# Designing a minibinder for a YhaV family toxin

The target is a type II toxin-antitoxin system YhaV family toxin from a Gemmatimonadota bacterium.

Target sequence: MPRSRKPPPAPERNGWRLYAWTEFARQLAALRSEVEELRRRDPSTYERHPKTKLLAAVRRLILEVIPRDPGAEEFRQGSTLGPAHRHWFRAKFSQRFRLFYRFHSARKIIIYTWMNDESTLRKHGSKRDPYSLFRTMIERGTPPSDFDDLLRQSGSLNLPD

Starting binder: MRRLTREERASARSNLEFWREQAEQFARDLASGRLSRGQRRKHEQARAENLRYVRKYERKLAR

Structure prediction before any mutation:
Amino acid sequence: MPRSRKPPPAPERNGWRLYAWTEFARQLAALRSEVEELRRRDPSTYERHPKTKLLAAVRRLILEVIPRDPGAEEFRQGSTLGPAHRHWFRAKFSQRFRLFYRFHSARKIIIYTWMNDESTLRKHGSKRDPYSLFRTMIERGTPPSDFDDLLRQSGSLNLPD
Amino acid sequence: MRRLTREERASARSNLEFWREQAEQFARDLASGRLSRGQRRKHEQARAENLRYVRKYERKLAR
Repeated sequence: MPRSRKPPPAPERNGWRLYAWTEFARQLAALRSEVEELRRRDPSTYERHPKTKLLAAVRRLILEVIPRDPGAEEFRQGSTLGPAHRHWFRAKFSQRFRLFYRFHSARKIIIYTWMNDESTLRKHGSKRDPYSLFRTMIERGTPPSDFDDLLRQSGSLNLPD
Repeated sequence: MRRLTREERASARSNLEFWREQAEQFARDLASGRLSRGQRRKHEQARAENLRYVRKYERKLAR
């Protein structure tokens, strides 16, 4: 009997292999499921829904925009996460969203780790700063700071059409 | 080198379109008249930043 399942290889864009840390994979799967449900319920209008537009923006960003040059100026956060965390990059998109990632130039690997979402922006206090939230996560070791540990907690980016 | 490969040109176009869309989002909010003075300043800075990226990719495509 043929083997029926093996994880698809990481997609490659502009020479970069693309991975998702477990939390980002969870976020992406949840967003995809939401859009699929919207599509099933109302195929004629779902494309206008904010979640559908968010998914489209995330797809373009992680598959096309970032892989062109993951170290580009537009993605550098400098010391915003603190001076010990300059190796983290992020893309600002759709006004209030931030998507955080790391990359390894010699190995040509990008690992997408976390993005804030609507619930993050709308928690009590309503002034939750995505950088403060992600810094707290990093300082707890989740995601891990070591690139190989991060990669071990990551899978191939899975974003079928 | 002044010439882009086919792949480099396609990538520059994709980035140009993305940053144009981002800048347009801020432009719409600025035109709404509903922003506070502080929100307006942040939006103006963000739009200017995005337009800098637009110009970067326009220059690449002009080569």

All structures and binding effects described here are predicted by computation, not measured in a laboratory.

## Around target residues Q95 and V65

Problem: Binder D29 hydrogen-bonds to target Q95, binder H43 grazes it, and binder K42 has no steady contact. What does D29->S + K42->I + H43->V do?

Solution: Predicted binding is reduced, so the starting design remains the baseline. The variant cannot be placed reliably on the target, and no single mutation can be blamed.

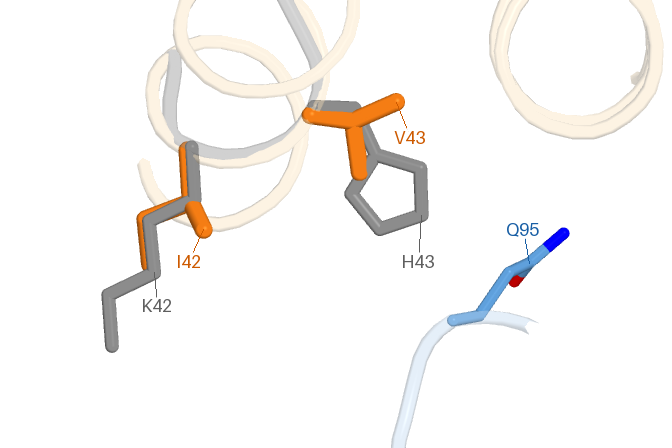
K42->I + H43->V is overlaid on the baseline pose near target Q95, with old side chains gray, new ones orange and target residues blue. Throughout, dashed lines are the polar contacts of just the one model drawn; the description keeps to bonds found in a majority of the models.

Problem: Binder N15 lies against target V65, binder E21 forms a salt bridge with target R60, and binder H43 grazes target Q95. How does N15->F + E21->D + H43->V fare?

Solution: It is superior by the score and becomes the baseline. F15 spreads across target V65, R68, D69, A72 and F75, D21 keeps the bridge, and V43 rests on target Q95. The ring's broad coverage may outweigh polar contacts lost elsewhere, though its effect is not isolated.

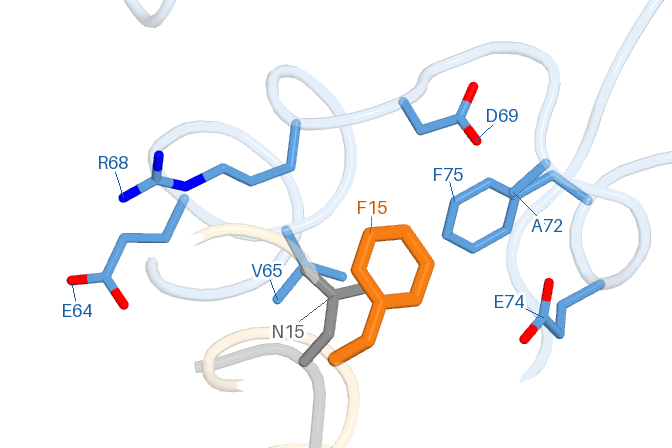
N15->F is shown with target V65, R68, D69, A72 and F75.

Problem: Binder F26 rests on target S94 and Q95. What follows from F26->Y?

Solution: Predicted binding is improved, and the mutation is kept. The ring still meets target Q95 and now hydrogen-bonds to its backbone, so the added hydroxyl probably anchors this loop. Binder D29 also regains a hydrogen bond to that glutamine.

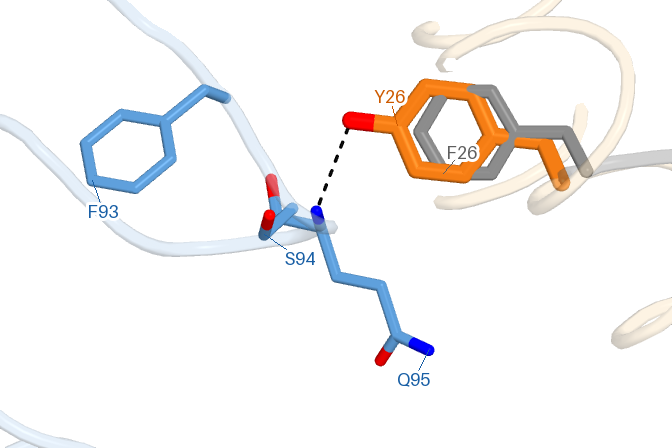
F26->Y appears beside target F93, S94 and Q95.

## Target arginines R68 and R96

Problem: Binder S11 touches target R68, binder K42 lies against the like-charged target R96, and binder Q45 has no steady partner. What about S11->N + K42->I + Q45->E?

Solution: The variant is far inferior by the score and is dropped. No dependable complex emerges, so contacts cannot explain the loss.

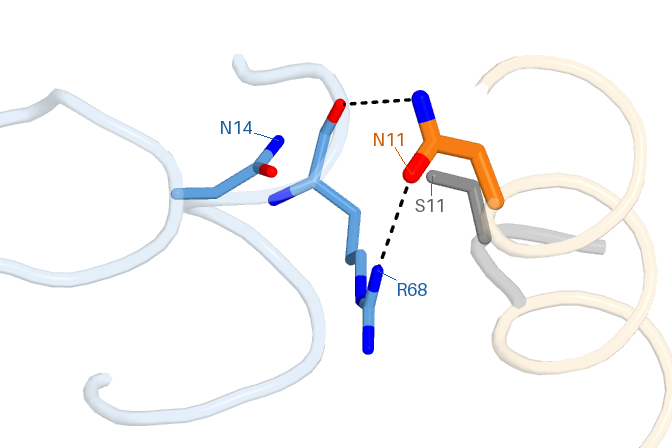
S11->N is drawn with target N14 and R68.

Problem: Binder S14 grazes target V65 and R68, binder Q39 has no steady contact, and binder K42 adjoins target R96. How does S14->A + Q39->A + K42->I compare?

Solution: Predicted binding is improved, and all three carry forward. I42 leans on target R96, while the alanines add no contacts. Relief of charge repulsion and alanine's preference for helices may both contribute.

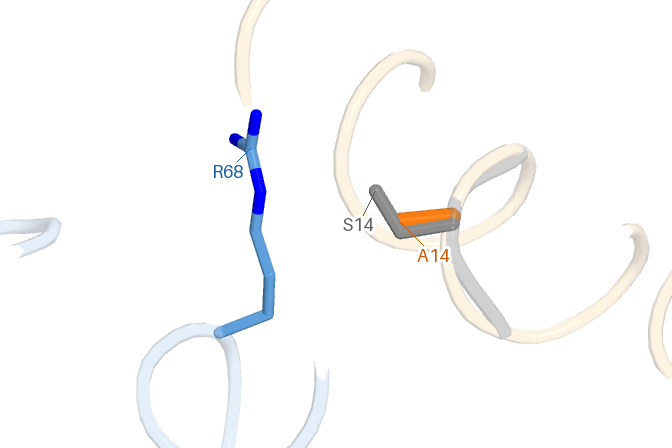
S14->A is shown near target R68.

Problem: Binder A10 only brushes target R68. What does A10->E change?

Solution: Predicted binding is essentially unchanged, and the baseline keeps alanine. E10 forms a salt bridge with target R68, but the cost of displacing water and ordering flexible side chains may cancel the attraction.

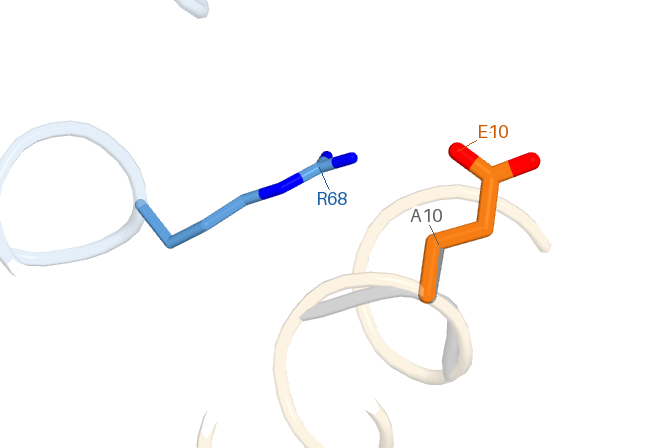
A10->E appears beside target R68.

## The target surface from L61 to F75

Problem: Binder F18 sits against target R60, L61 and V65. What happens with F18->E?

Solution: Predicted binding is greatly reduced, so F18 stays. The variant has no reliable placement, probably because a carboxylate is costly to bury against leucine and valine and cannot replace the ring's nonpolar surface.

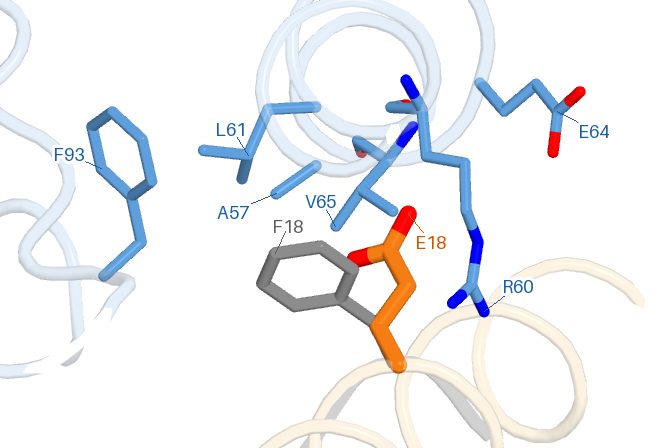
F18->E is overlaid on the baseline pose near target R60, L61 and V65.

Problem: Binder F15 contacts target V65, R68, D69, A72 and F75. How does F15->I fare?

Solution: It is far inferior by the score and is discarded. I15 reaches only target V65 and R68. Hydrophobicity alone seems insufficient, since the shorter, branched side chain leaves much of the patch uncovered.

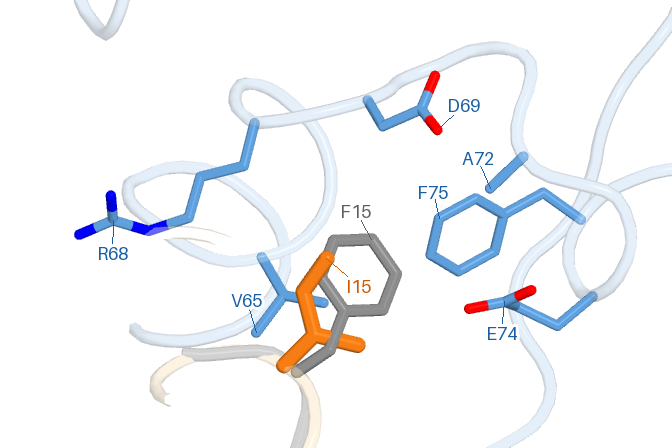
F15->I is shown with target V65, R68, D69, A72 and F75.

Problem: Binder F15 covers that same patch, binder Y53 rests on target E74, and binder K56 forms salt bridges with target E73 and E74. What does F15->Y + Y53->H + K56->Q do?

Solution: Predicted binding is sharply reduced, and the baseline stands. With no trustworthy pose, a poorly accommodated hydroxyl, a smaller ring and a lost positive charge all remain possible causes.

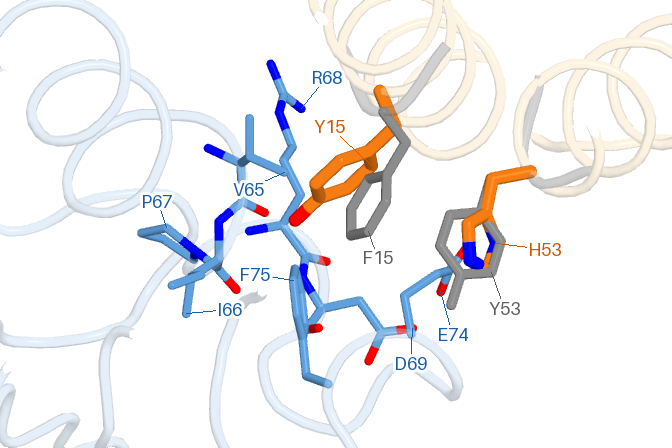
F15->Y + Y53->H is overlaid on the baseline pose near target V65, R68, E74 and F75.

## Target E74 and the S94–Q95 loop

Problem: Binder Q25 grazes target K53, binder D29 hydrogen-bonds to target Q95, and binder Y53 lies on target E74. How does Q25->L + D29->Q + Y53->R compare?

Solution: This variant is inferior by the score and is not kept. L25 meets target S94, while Q29 only brushes target Q95. Binder R53 still touches target E74 but approaches target K92. That repulsion and the lost hydrogen bond may outweigh a new bond from binder W19 to target E74.

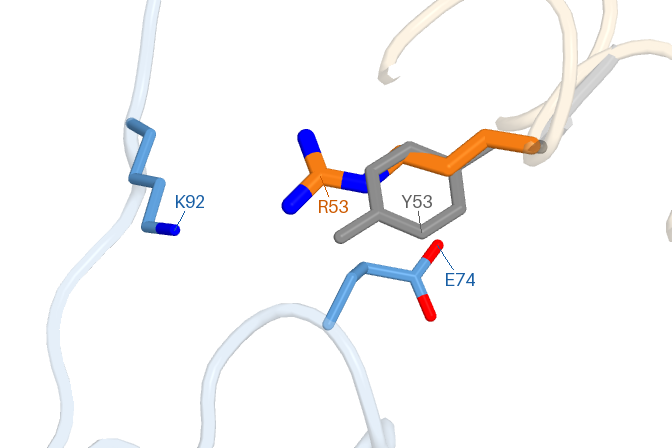
Y53->R is drawn with target E74 and K92.

Problem: Binder F15 covers the patch around target V65. Binder Q22 touches target F93 and hydrogen-bonds to the backbone of target S94, while binder Y57 hydrogen-bonds to target E74. What follows from F15->V + Q22->W + Y57->K?

Solution: Predicted binding is greatly reduced, and nothing carries forward. No credible pose is found. Valine plausibly lacks reach, as isoleucine does, but the other mutations also replace hydrogen-bonding residues.

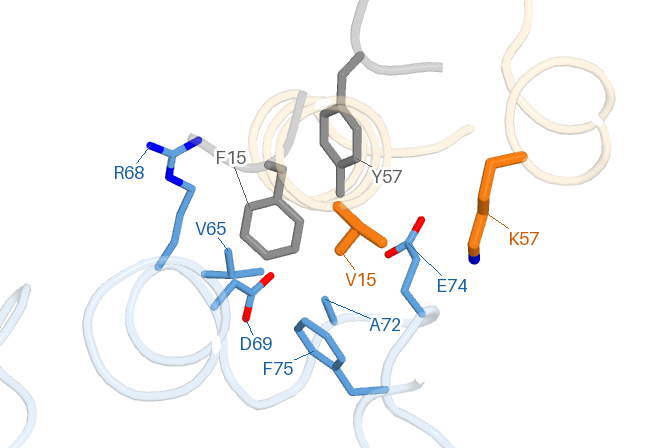
F15->V + Y57->K appears with target V65, R68, E74 and F75.

Problem: Binder E7 brushes target R68, binder S11 rests against it, and binder Q22 engages target F93 and S94. What about E7->Y + S11->W + Q22->S?

Solution: By the score it is far inferior, so the baseline holds. Its placement is uncertain. Tryptophan may crowd target R68, or serine may be too short to reach the target backbone.

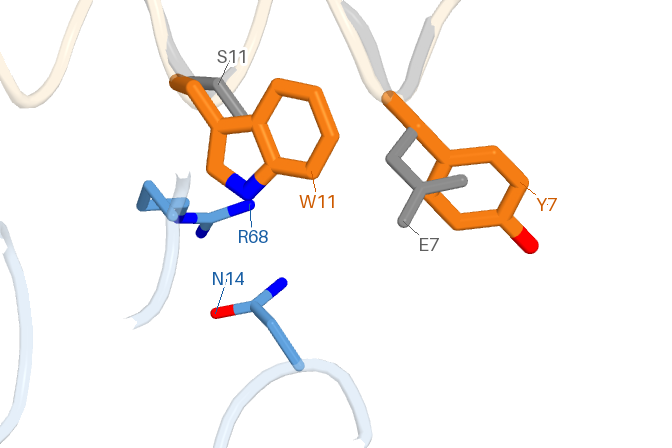
E7->Y + S11->W is overlaid on the baseline pose near target N14 and R68.

Problem: Binder L16 has no steady contact, binder Q25 grazes target K53, and binder D29 hydrogen-bonds to target Q95. What does L16->Y + Q25->E + D29->Y do?

Solution: Predicted binding is improved, making this the baseline. E25 forms a salt bridge with target K53, Y29 lies against target Q95 without the hydrogen bond, and Y16 finds no steady partner. The charge pair may help, but the gain belongs to the set.

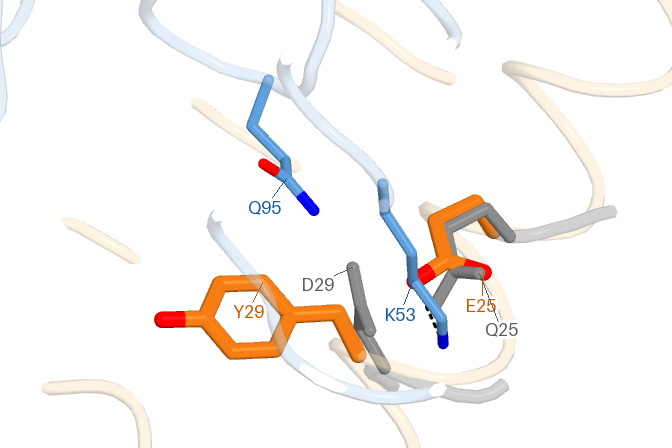
Q25->E + D29->Y is shown with target K53 and Q95.

Problem: Binder Q22 and Y26 hydrogen-bond to the backbone of the target's S94–Q95 loop, and binder K56 pairs with target E73 and E74. How does Q22->T + Y26->F + K56->T fare?

Solution: It is far inferior by the score and is set aside. No reliable complex is predicted. Removing the Y26 hydroxyl reverses an earlier gain, and the short, neutral threonines probably give up further polar contacts.

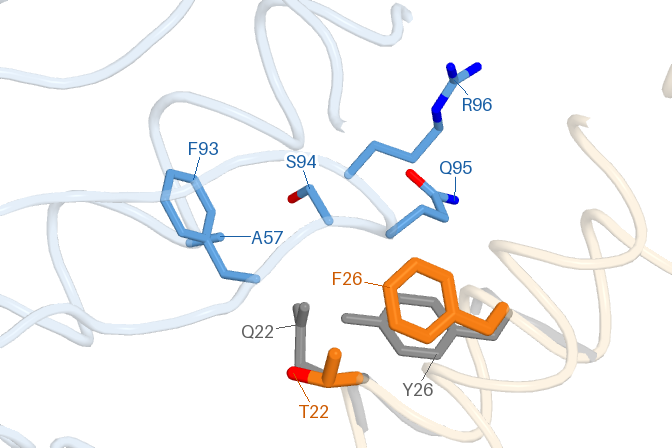
Q22->T + Y26->F is overlaid on the baseline pose near target F93, S94 and Q95.

Problem: Binder Y53 lies against target E74. What happens with Y53->K?

Solution: Predicted binding is greatly reduced, so tyrosine stays. Although lysine could in principle pair with glutamate, the variant has no dependable pose. The ring's packing may matter more, and a positive charge here could repel target K92, as the arginine variant suggests.

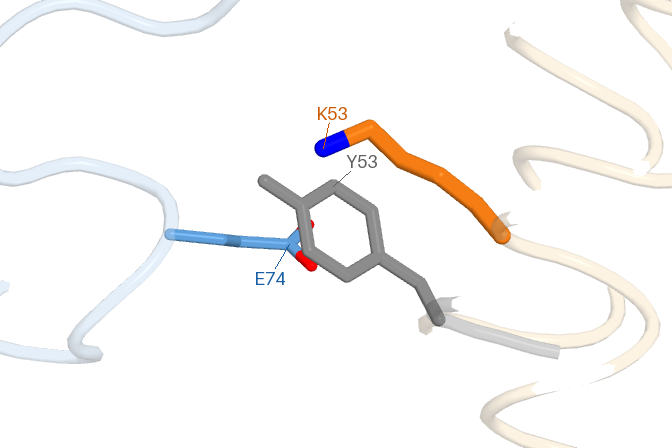
Y53->K is overlaid on the baseline pose beside target E74.

Problem: Binder E7 grazes target R68, binder F18 covers target R60, L61 and V65, and binder Y57 hydrogen-bonds to target E74. How does E7->D + F18->Y + Y57->W compare?

Solution: The variant is far inferior by the score and is dropped. It cannot be positioned with confidence. Even these conservative mutations might bury a hydroxyl against nonpolar residues or break the bond to target E74.

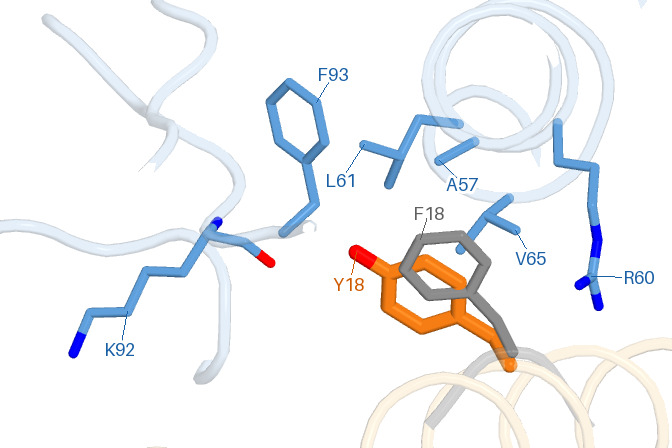
F18->Y is overlaid on the baseline pose near target R60, L61, V65 and F93.

Problem: Binder Y29 rests on target Q95. What does Y29->S change?

Solution: Predicted binding is improved, and serine is kept. S29 hydrogen-bonds to target Q95, which may outweigh the loss of the bridge between binder E25 and target K53. All three mutations of the inferior first variant are now in the baseline, suggesting that their effect depends on the surrounding sequence.

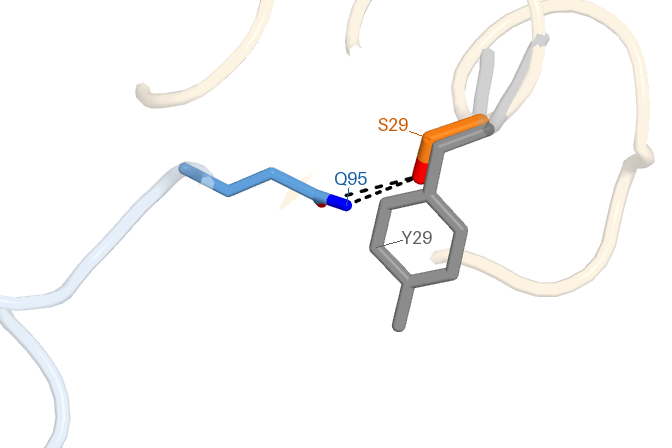
Y29->S appears beside target Q95.

## The whole interface

This last variant is the best overall, with predicted binding greatly improved over the start. It carries S14->A + N15->F + L16->Y + E21->D + Q25->E + F26->Y + D29->S + Q39->A + K42->I + H43->V.

Final binder: MRRLTREERASARAFYEFWRDQAEEYARSLASGRLSRGARRIVEQARAENLRYVRKYERKLAR

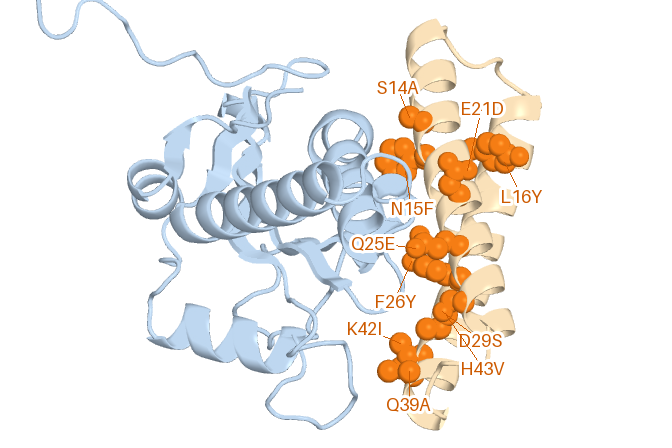
The final complex shows the target in pale blue and the binder in pale orange, with side chains that differ from the start as orange spheres.

On the binder's first helix, the predictions favor phenylalanines at 15 and 18, covering the target surface around L61, V65 and F75. Beside them, binder W19 meets target E74 and F75, and an acidic residue at 21 pairs with target R60. The target's S94–Q95 loop appears to want hydrogen bonds, supplied by binder Q22, Y26 and S29.

On the second helix, the favored design sets nonpolar residues at 42 and 43 against target R96 and Q95, and tyrosines at 53 and 57 against target E74. Binder E49 complements target K92, and binder K56 complements target E73 and E74.

Single mutations argue against a shorter aliphatic side chain at binder position 15, a negative charge at 18 and lysine at 53. The predictions also favor leaving binder Q22, K56 and Y57 alone, though that evidence comes only from combined mutations.